Substitutions in a minibinder directed at a bacterial RES domain-containing protein

Target, a bacterial RES domain-containing protein: MRLYRICPERYLEDYSGRGASYRDGARWNSAGHPVLYFACSAATALLELANYLPSPRLVPADYRLGVYQLPDEIAQETLARAALPPDWAAYPYPEATRRKGDAWLKAGKHLILLVPSAAVPGGLDDIAVFNPAHPQSARIRLNKAYTDLYNARTFRGIGAEEK

Starting binder: GEMPSDEDLREFAAFWYRNPHIWRRIQRRAADKGVEDDAKPSEFADDEEFYRYVRGLFLRAGLTTDSIDDVMQF

Predicted complex (target, then binder):
């Protein structure tokens, strides 16, 4: 299983899960739960980061796209579409998705929960909720990291001249 | 980290004006430095008024570019 995460270079191999999602909560966790979020594709990772940026020029210089690997036999679960709360993609993050993620983290039975990304229309690509407390968390490996996260035309589009 | 440039902070503040959930993360970073703030972007008439408020909070709480970077982690 290949996973993707954008973070500062010094945190590429920090799997403690005590970063921003732990401190602030996120869509699938309340504050105070150790957790990491990975995207299931590089494009989805870039879309998820874009939710925090007014423009690509403001991407911090030390940010990297990390490419990670887990063995295929790790304990993973896919959240069934029928189990998605109706408002799962909303902003601010709905309490219903946070409750589901908190319960999943507390149960501790799986390393990975696959859920749809709210950054992708129709939830057509997934993100992975990663439980650092799970025994198999030690099996994650960083393969490579990339700079230059957005090309020069990202957010500017064709004909991006201001009038 | 340093105080963001006026240009960068103005762009972020305009963005946070439309994204209150990210602004709340910034407020929590101010609280970590002992400065409580509960202002909501909706209390401000426009993003320019909000920018002036945001700049004030950064100065009072000693927030920096590191504070902004910290809330952007996925």

All structures were computer-generated models, and all effects on binding were predicted from them rather than measured.

The predicted outcome of E11Y/F15L/M72L was a loss of binding, and the starting binder remained the working design. In the binder's first helix, tyrosine at position 11 rested on target Pro54 but gave up the glutamate's salt bridge to target Arg57. The smaller Leu15 no longer reached target Asn51, and Leu72, in the fourth helix, exchanged target Leu53 for Tyr63. The lost charge pairing was a plausible cause, although the substitutions were not separated.

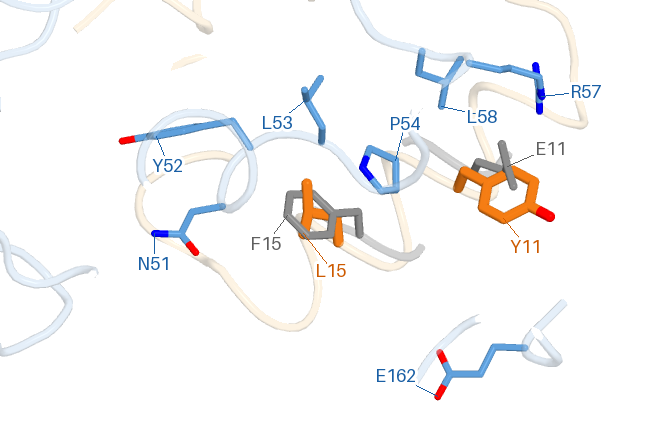
F15L and E11Y near target Tyr52, Pro54 and Arg57, with old side chains in gray, new ones in orange and target residues in blue. The close-ups each come from a single predicted structure, whose polar contacts are dashed; only those that persist from model to model count as bonds in the text.

Carrying D8E/R29E/D70N, the binder formed a weaker predicted interaction than the working design. Binder Asp8, Arg29 and Asp70 had formed salt bridges with target Arg57, Asp24 and Arg23, respectively. The variant could not be placed reliably on the target, so its contacts were unknown, but reversing one charge and removing another may have spoiled the electrostatic match.

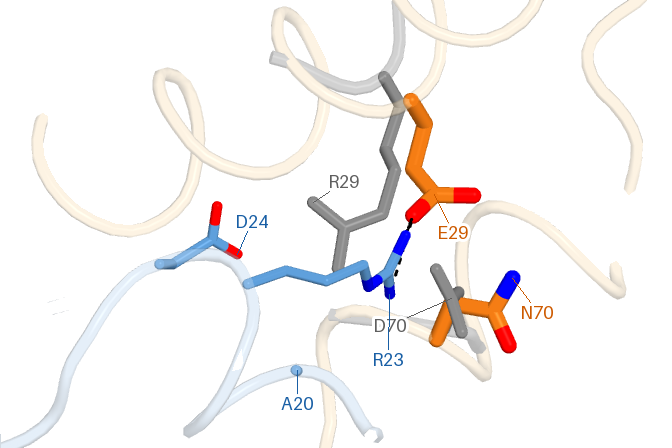
R29E and D70N with target Ala20, Arg23 and Asp24.

The R25K variant looked like a better binder in the prediction and became the working design. In the second helix, arginine had lain against target Asp24 and Tyr52, pairing with the former and hydrogen bonding to the Gly25 backbone. Lysine stayed against Asp24 and hydrogen bonded to Tyr52. The slimmer cation may have fitted more easily, but the contacts did not clearly explain the gain.

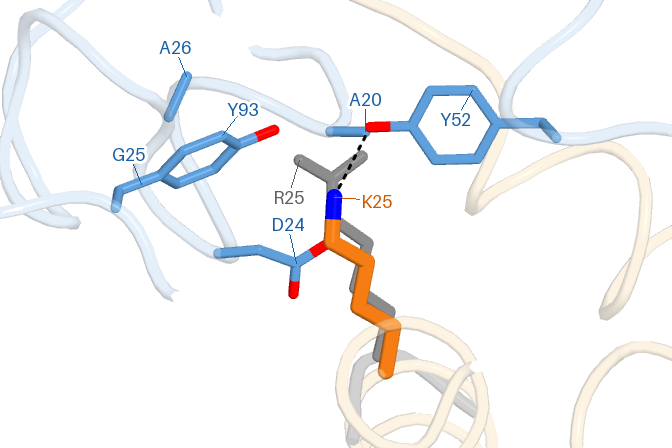
R25K with target Asp24, Gly25 and Tyr52.

With F12W included, the binder was predicted to track the working design closely, and the substitution was not kept. Tryptophan covered target Pro54 and Leu58 as phenylalanine had, suggesting that this nonpolar patch accepted either ring. Binder Glu11 gained a hydrogen bond to target Ser55, while binder Glu7 lost its salt bridge to target Arg57.

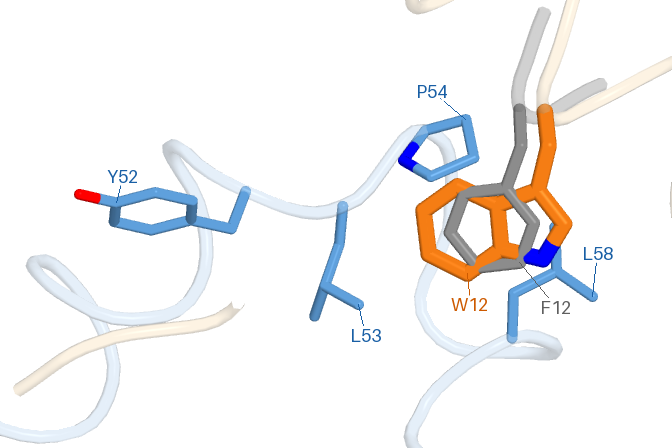
F12W with target Leu53, Pro54 and Leu58.

Carrying D8E/K25E/D70W, the binder was expected to attach far less firmly. No dependable binding mode emerged. The variant put an acid where binder Lys25 had lain against target Asp24, and a bulky neutral ring where binder Asp70 had paired with target Arg23. Either could have been costly, as could the longer acid at position 8.

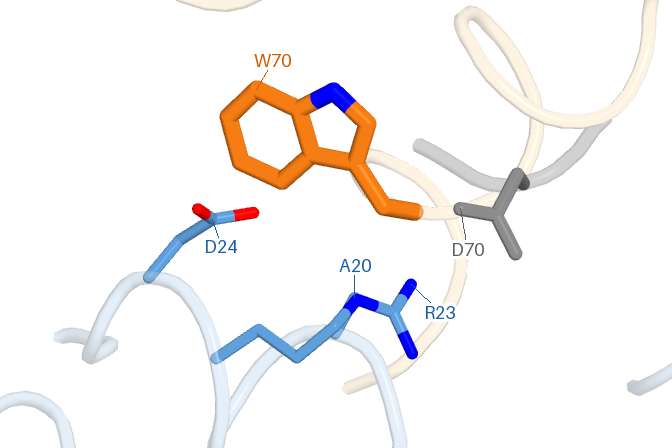
D70W with target Ala20, Arg23 and Asp24.

With E7I, the modelled binder gripped the target about as well as before, and the working design was unchanged. Binder Glu7 had formed a salt bridge with target Arg57, which isoleucine only grazed. That pairing appeared dispensable, perhaps because binder Asp8 and Glu11 engaged the same arginine.

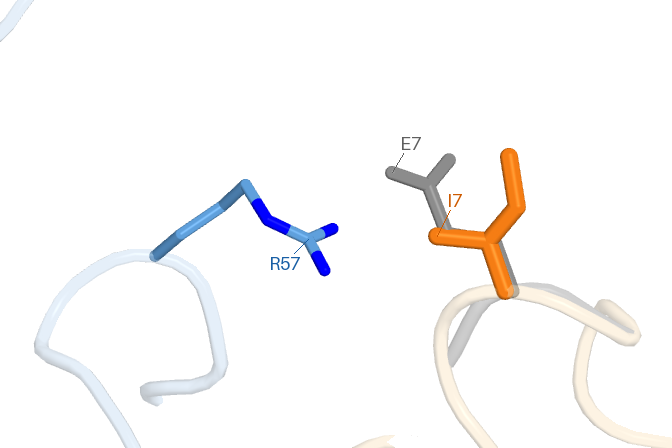
E7I with target Arg57.

The computed outcome of R29E/D70E/M72V was weaker binding. Binder Glu29 made no lasting contact where arginine had paired with target Asp24, and Glu70 only brushed the target where aspartate had paired with its Arg23. Binder Met72 had spanned target Tyr52, Leu53 and Pro60, whereas the short valine lay against Tyr63 alone. Both charge pairing and nonpolar coverage had thus diminished.

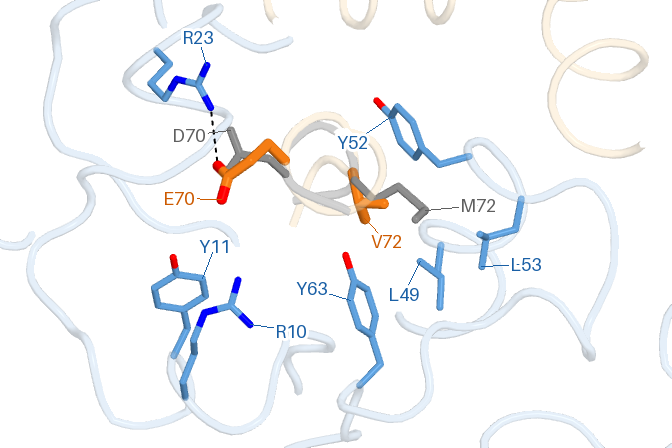
M72V and D70E with target Arg23, Tyr52, Leu53 and Tyr63.

Carrying F12W/D70E/Q73M, the binder formed a stronger predicted interaction, and this variant became the working design. In the binder's C-terminal tail, Gln73 had only skimmed the target; methionine settled against target Pro8 and Tyr11 and made a backbone hydrogen bond with Ala20. Binder Trp12 added contact with target Leu53. Glu70 lost the salt bridge to target Arg23, which binder Asp32 took up. A flexible nonpolar chain against proline and tyrosine rings was an attractive explanation, since F12W alone had been neutral, but Q73M was not isolated.

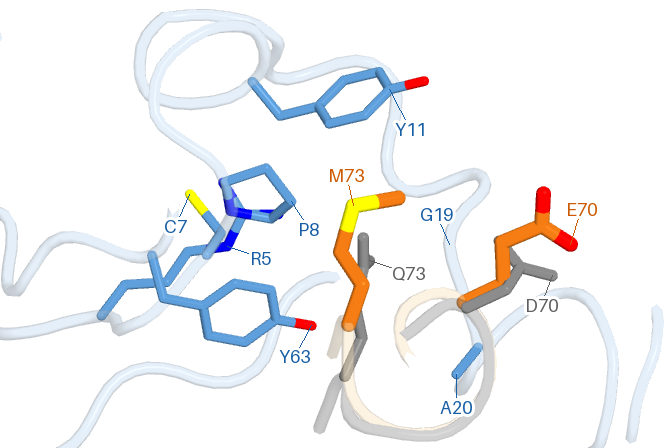
Q73M and D70E with target Pro8, Tyr11 and Ala20.

The M72I variant looked, by prediction, like a worse binder than the working design and was set aside. Methionine had reached target Leu49, Tyr52, Leu53 and Pro60. Isoleucine kept Tyr52 and Pro60 and gained Tyr63, but lost both leucines. In this setting, the shorter branched chain apparently filled the hydrophobic site less fully.

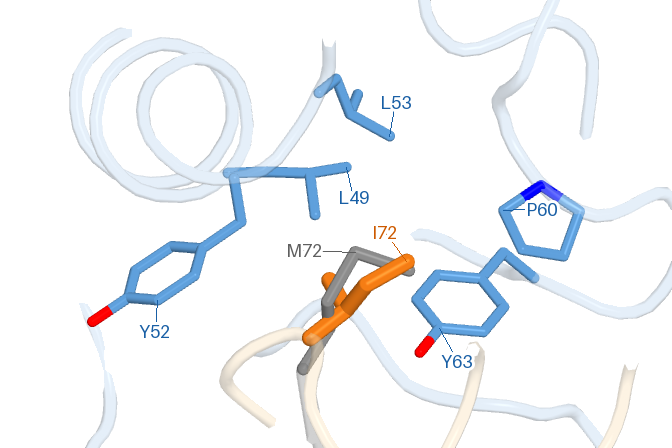
M72I with target Leu49, Tyr52, Leu53, Pro60 and Tyr63.

As long as E11V/R28K/D32E was included, the binder was predicted to underperform the working design. Binder Lys28 and Glu32 preserved the salt bridges to target Asp24 and Arg23, respectively. Valine at position 11 still touched target Pro54 and Leu58 but could supply neither the hydrogen bond to Ser55 nor the salt bridge to Arg57, making it the likeliest source of the loss.

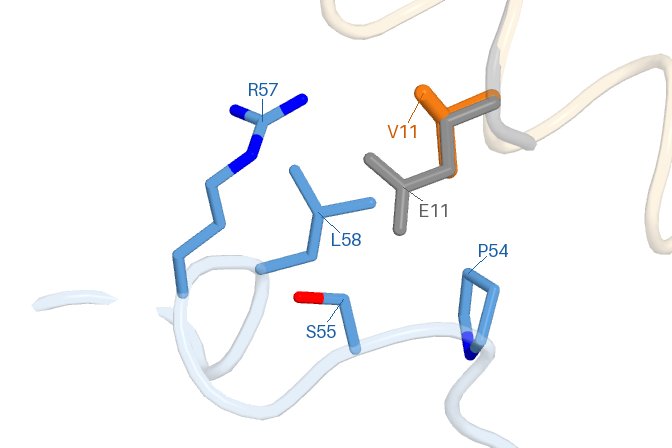
E11V with target Pro54, Ser55, Arg57 and Leu58.

Carrying F74M, the binder was expected to attach with equal firmness, and the substitution was not adopted here. The terminal phenylalanine had rested on target Ser21 and Tyr52. Methionine lay against target Tyr37 instead, with its backbone hydrogen bonded to Ser21, in what seemed an even exchange.

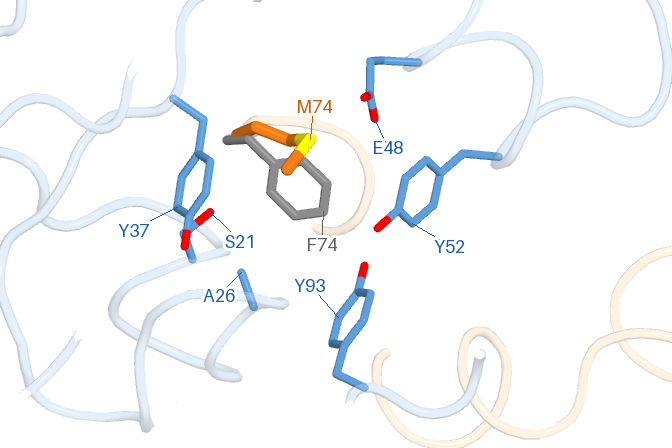
F74M with target Ser21, Tyr37 and Tyr52.

With D8I, the binder gripped the target worse in the prediction. Binder Asp8 had paired with target Arg57 and leaned on Leu58, whereas isoleucine held no consistent contact. Binder Glu11 also lost its hold on target Pro54 and Ser55. Unlike the acid at position 7, this one seemed to help seat the first helix.

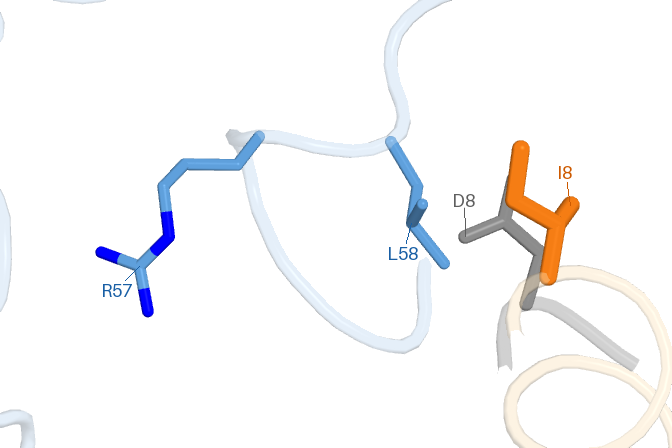
D8I with target Arg57 and Leu58.

The predicted outcome of S67T/D69G/M72I was a gain in binding, and the variant became the working design. Binder position 67 had no stable contact before or after. Gly69 kept the backbone hydrogen bond to target Tyr63 while removing an acid that had sat near target Asp62. Binder Ile72 now reached target Leu49 as well as Tyr52, Pro60 and Tyr63, and binder Glu70 and Met73 gained hydrogen bonds to target Tyr11 and Tyr63, respectively. Because M72I alone had been unfavorable, the gain depended on its companions, plausibly through glycine relieving repulsion and letting the tail resettle.

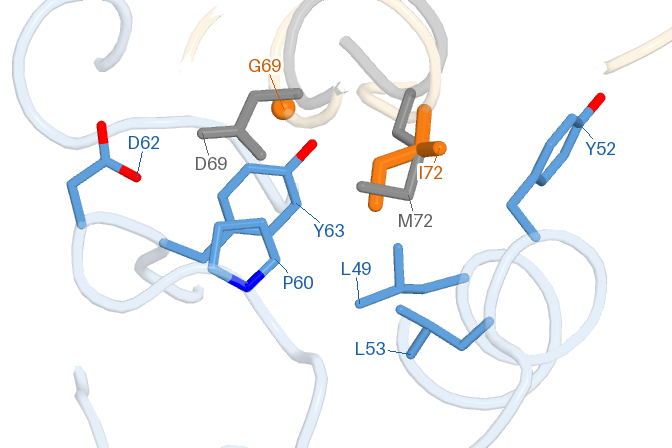
M72I and D69G with target Leu49, Tyr52, Pro60, Asp62 and Tyr63.

Carrying E11K, the binder formed a weaker computed interaction than the working design. The glutamate's salt bridge to target Arg57 and hydrogen bond to Ser55 gave way to a positive charge beside that arginine. Lysine touched target Leu58 and Lys163, evidently without compensating. This single substitution supported the need for an acid at binder position 11.

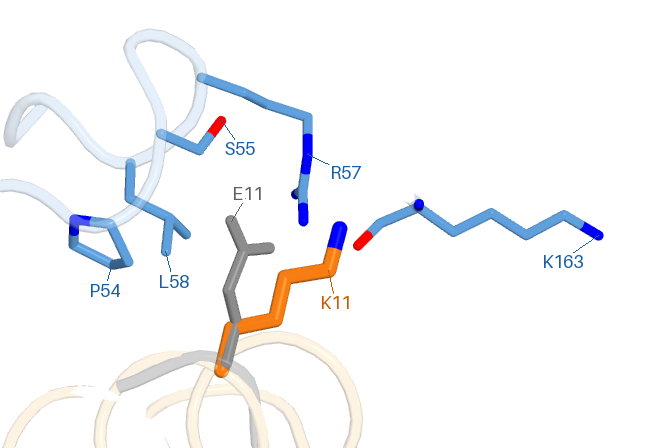
E11K with target Ser55, Arg57, Leu58 and Lys163.

The K25E/R29E/F74L variant was predicted to be a poorer binder. Binder Glu25 faced the like charge of target Asp24, Glu29 lost the arginine's salt bridge to that residue, and binder Asp32 no longer paired with target Arg23. Leucine at position 74 merely brushed target Ser21, whereas phenylalanine had lain against Tyr37 and Glu48. Both the second helix and the tail appeared to have loosened.

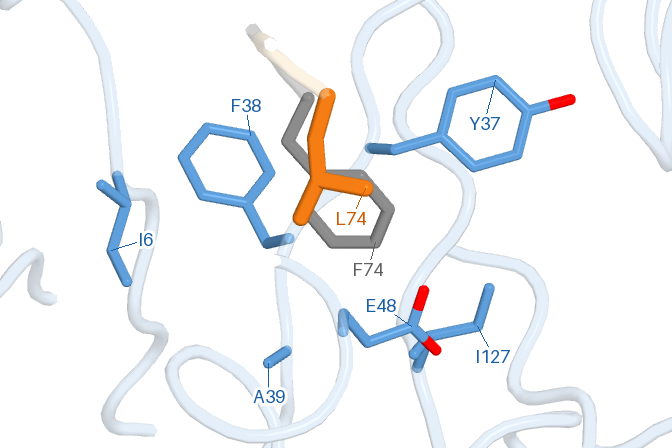
F74L with target Tyr37, Phe38 and Glu48.

With F74M included in the current background, the binder was predicted to outbind the working design, which it replaced. Phenylalanine had contacted target Tyr37 and Glu48; methionine lay against Arg5, Tyr37 and Phe38 on the target's strands. The same substitution had been neutral before S67T/D69G/M72I, suggesting that those changes had positioned the tail so that a flexible side chain could use this site.

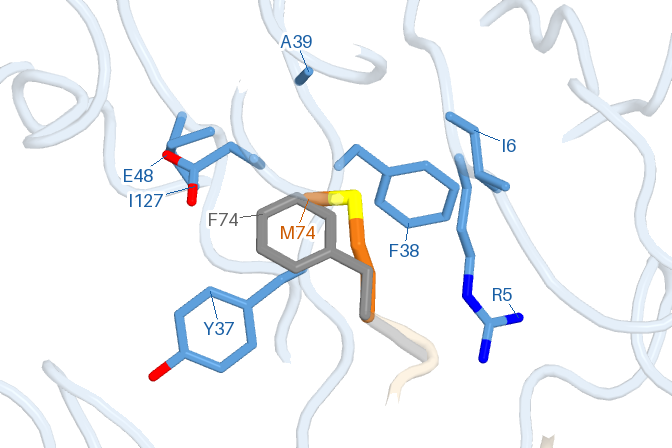
F74M with target Arg5, Tyr37, Phe38 and Glu48.

Carrying I22R/R29Q/M73D, the binder was expected to attach much less firmly. Binder Arg22 retained contact with target Tyr52 and added a hydrogen bond to the Asn51 backbone, but Gln29 lost the salt bridge to target Asp24. Aspartate at position 73 hydrogen bonded to target Ser21 and abandoned the Cys7, Pro8 and Tyr11 surface that methionine had covered. Neighboring binder Ile72 lost target Leu49. The new polar contacts apparently could not replace the lost packing and charge pairing.

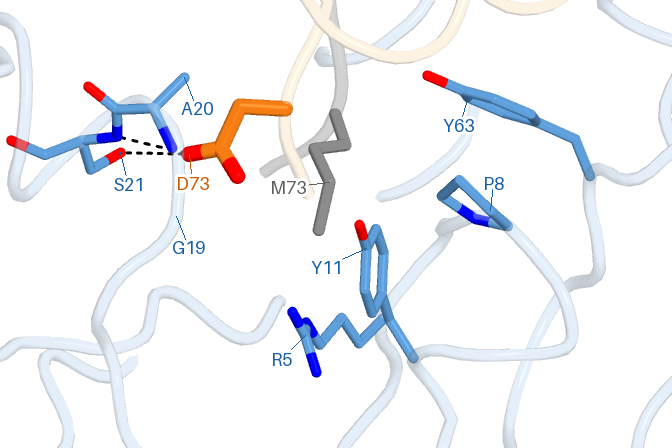
M73D with target Pro8, Tyr11 and Ser21.

With D8Q/E11Y/R28S, the modelled binder gripped the target less well. Binder Gln8 and Tyr11 both still touched target Leu58, but neither could form a salt bridge with target Arg57. Binder Ser28 hydrogen bonded to target Arg23 in place of the arginine's pairing with Asp24. The result was consistent with the earlier losses on removing the acids at positions 8 and 11.

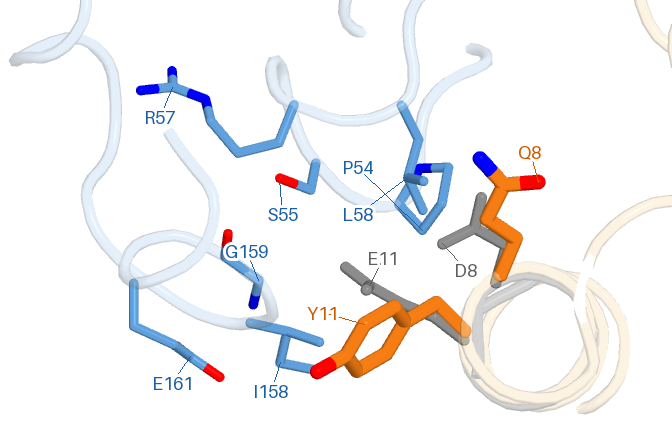
E11Y and D8Q with target Ser55, Arg57 and Leu58.

The predicted outcome of H21L/K25H/E70V was a large loss of binding. Binder Leu21 kept the contacts with target Tyr91 and Pro92, and His25 hydrogen bonded to target Asp24, although histidine would be mostly uncharged. Binder Glu70 had by now paired with target Arg10 and hydrogen bonded to target Tyr11; valine did neither and only grazed Ala20. This was the most visible loss, but the other substitutions may have contributed.

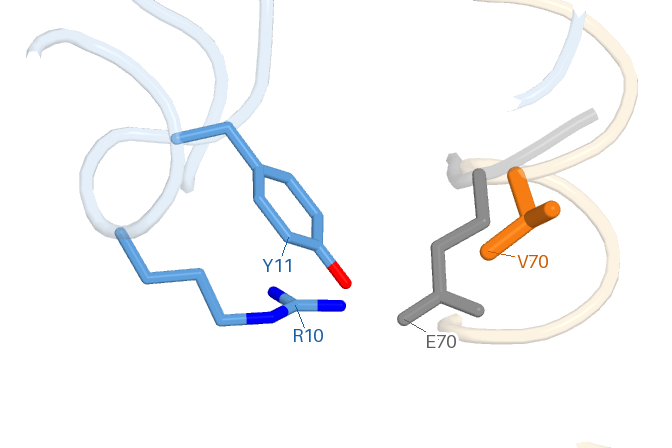
E70V with target Arg10 and Tyr11.

The best design overall carried F12W/R25K/S67T/D69G/D70E/M72I/Q73M/F74M. It was predicted to bind far better than the starting binder, and its interface was modelled with confidence.

Final binder: GEMPSDEDLREWAAFWYRNPHIWRKIQRRAADKGVEDDAKPSEFADDEEFYRYVRGLFLRAGLTTDTIGEVIMM

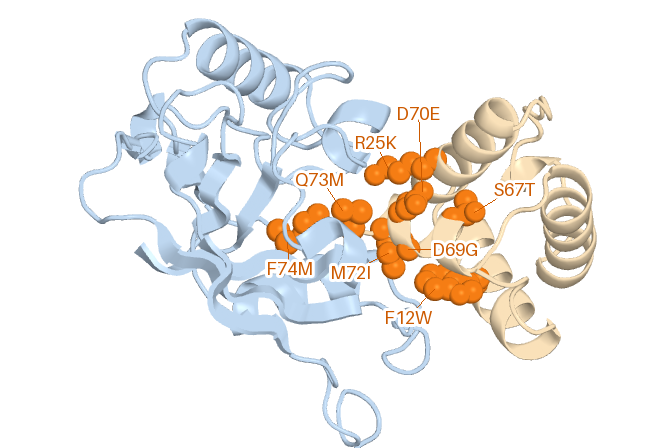
The whole final complex, with the target in pale blue, the binder in pale orange and the side chains that differ from the start as orange spheres.

Taken together, the predictions favored nonpolar packing flanked by matched charges. On the first helix, they favored acids at binder positions 8 and 11 facing target Arg57, while the acid at 7 was dispensable. Aromatic residues at 12 and 15 covered the target's surface around Leu53 and Pro54, with phenylalanine or tryptophan serving at 12. On the second helix, they favored lysine at 25 and retained arginines at 28 and 29 around target Asp24, with Ile22 on target Tyr52 and Asp32 opposite target Arg23.

At the binder's C-terminal end, the predictions favored glycine at 69 near target Asp62, glutamate at 70 facing target Arg10 and Tyr11, and hydrophobic residues at 72 to 74. Methionine at 73 covered target Cys7, Pro8 and Tyr11, and methionine at 74 reached target Arg5, Tyr37 and Phe38. Isoleucine at 72, against target Leu49, Tyr52, Pro60 and Tyr63, was favored only together with S67T/D69G, and methionine at 74 helped only after those changes. The predictions argued against removing or reversing the charge at 8 or 11 and, on the weaker evidence of combined substitutions, against acids at 25, 29 or 73 and nonpolar residues at 70.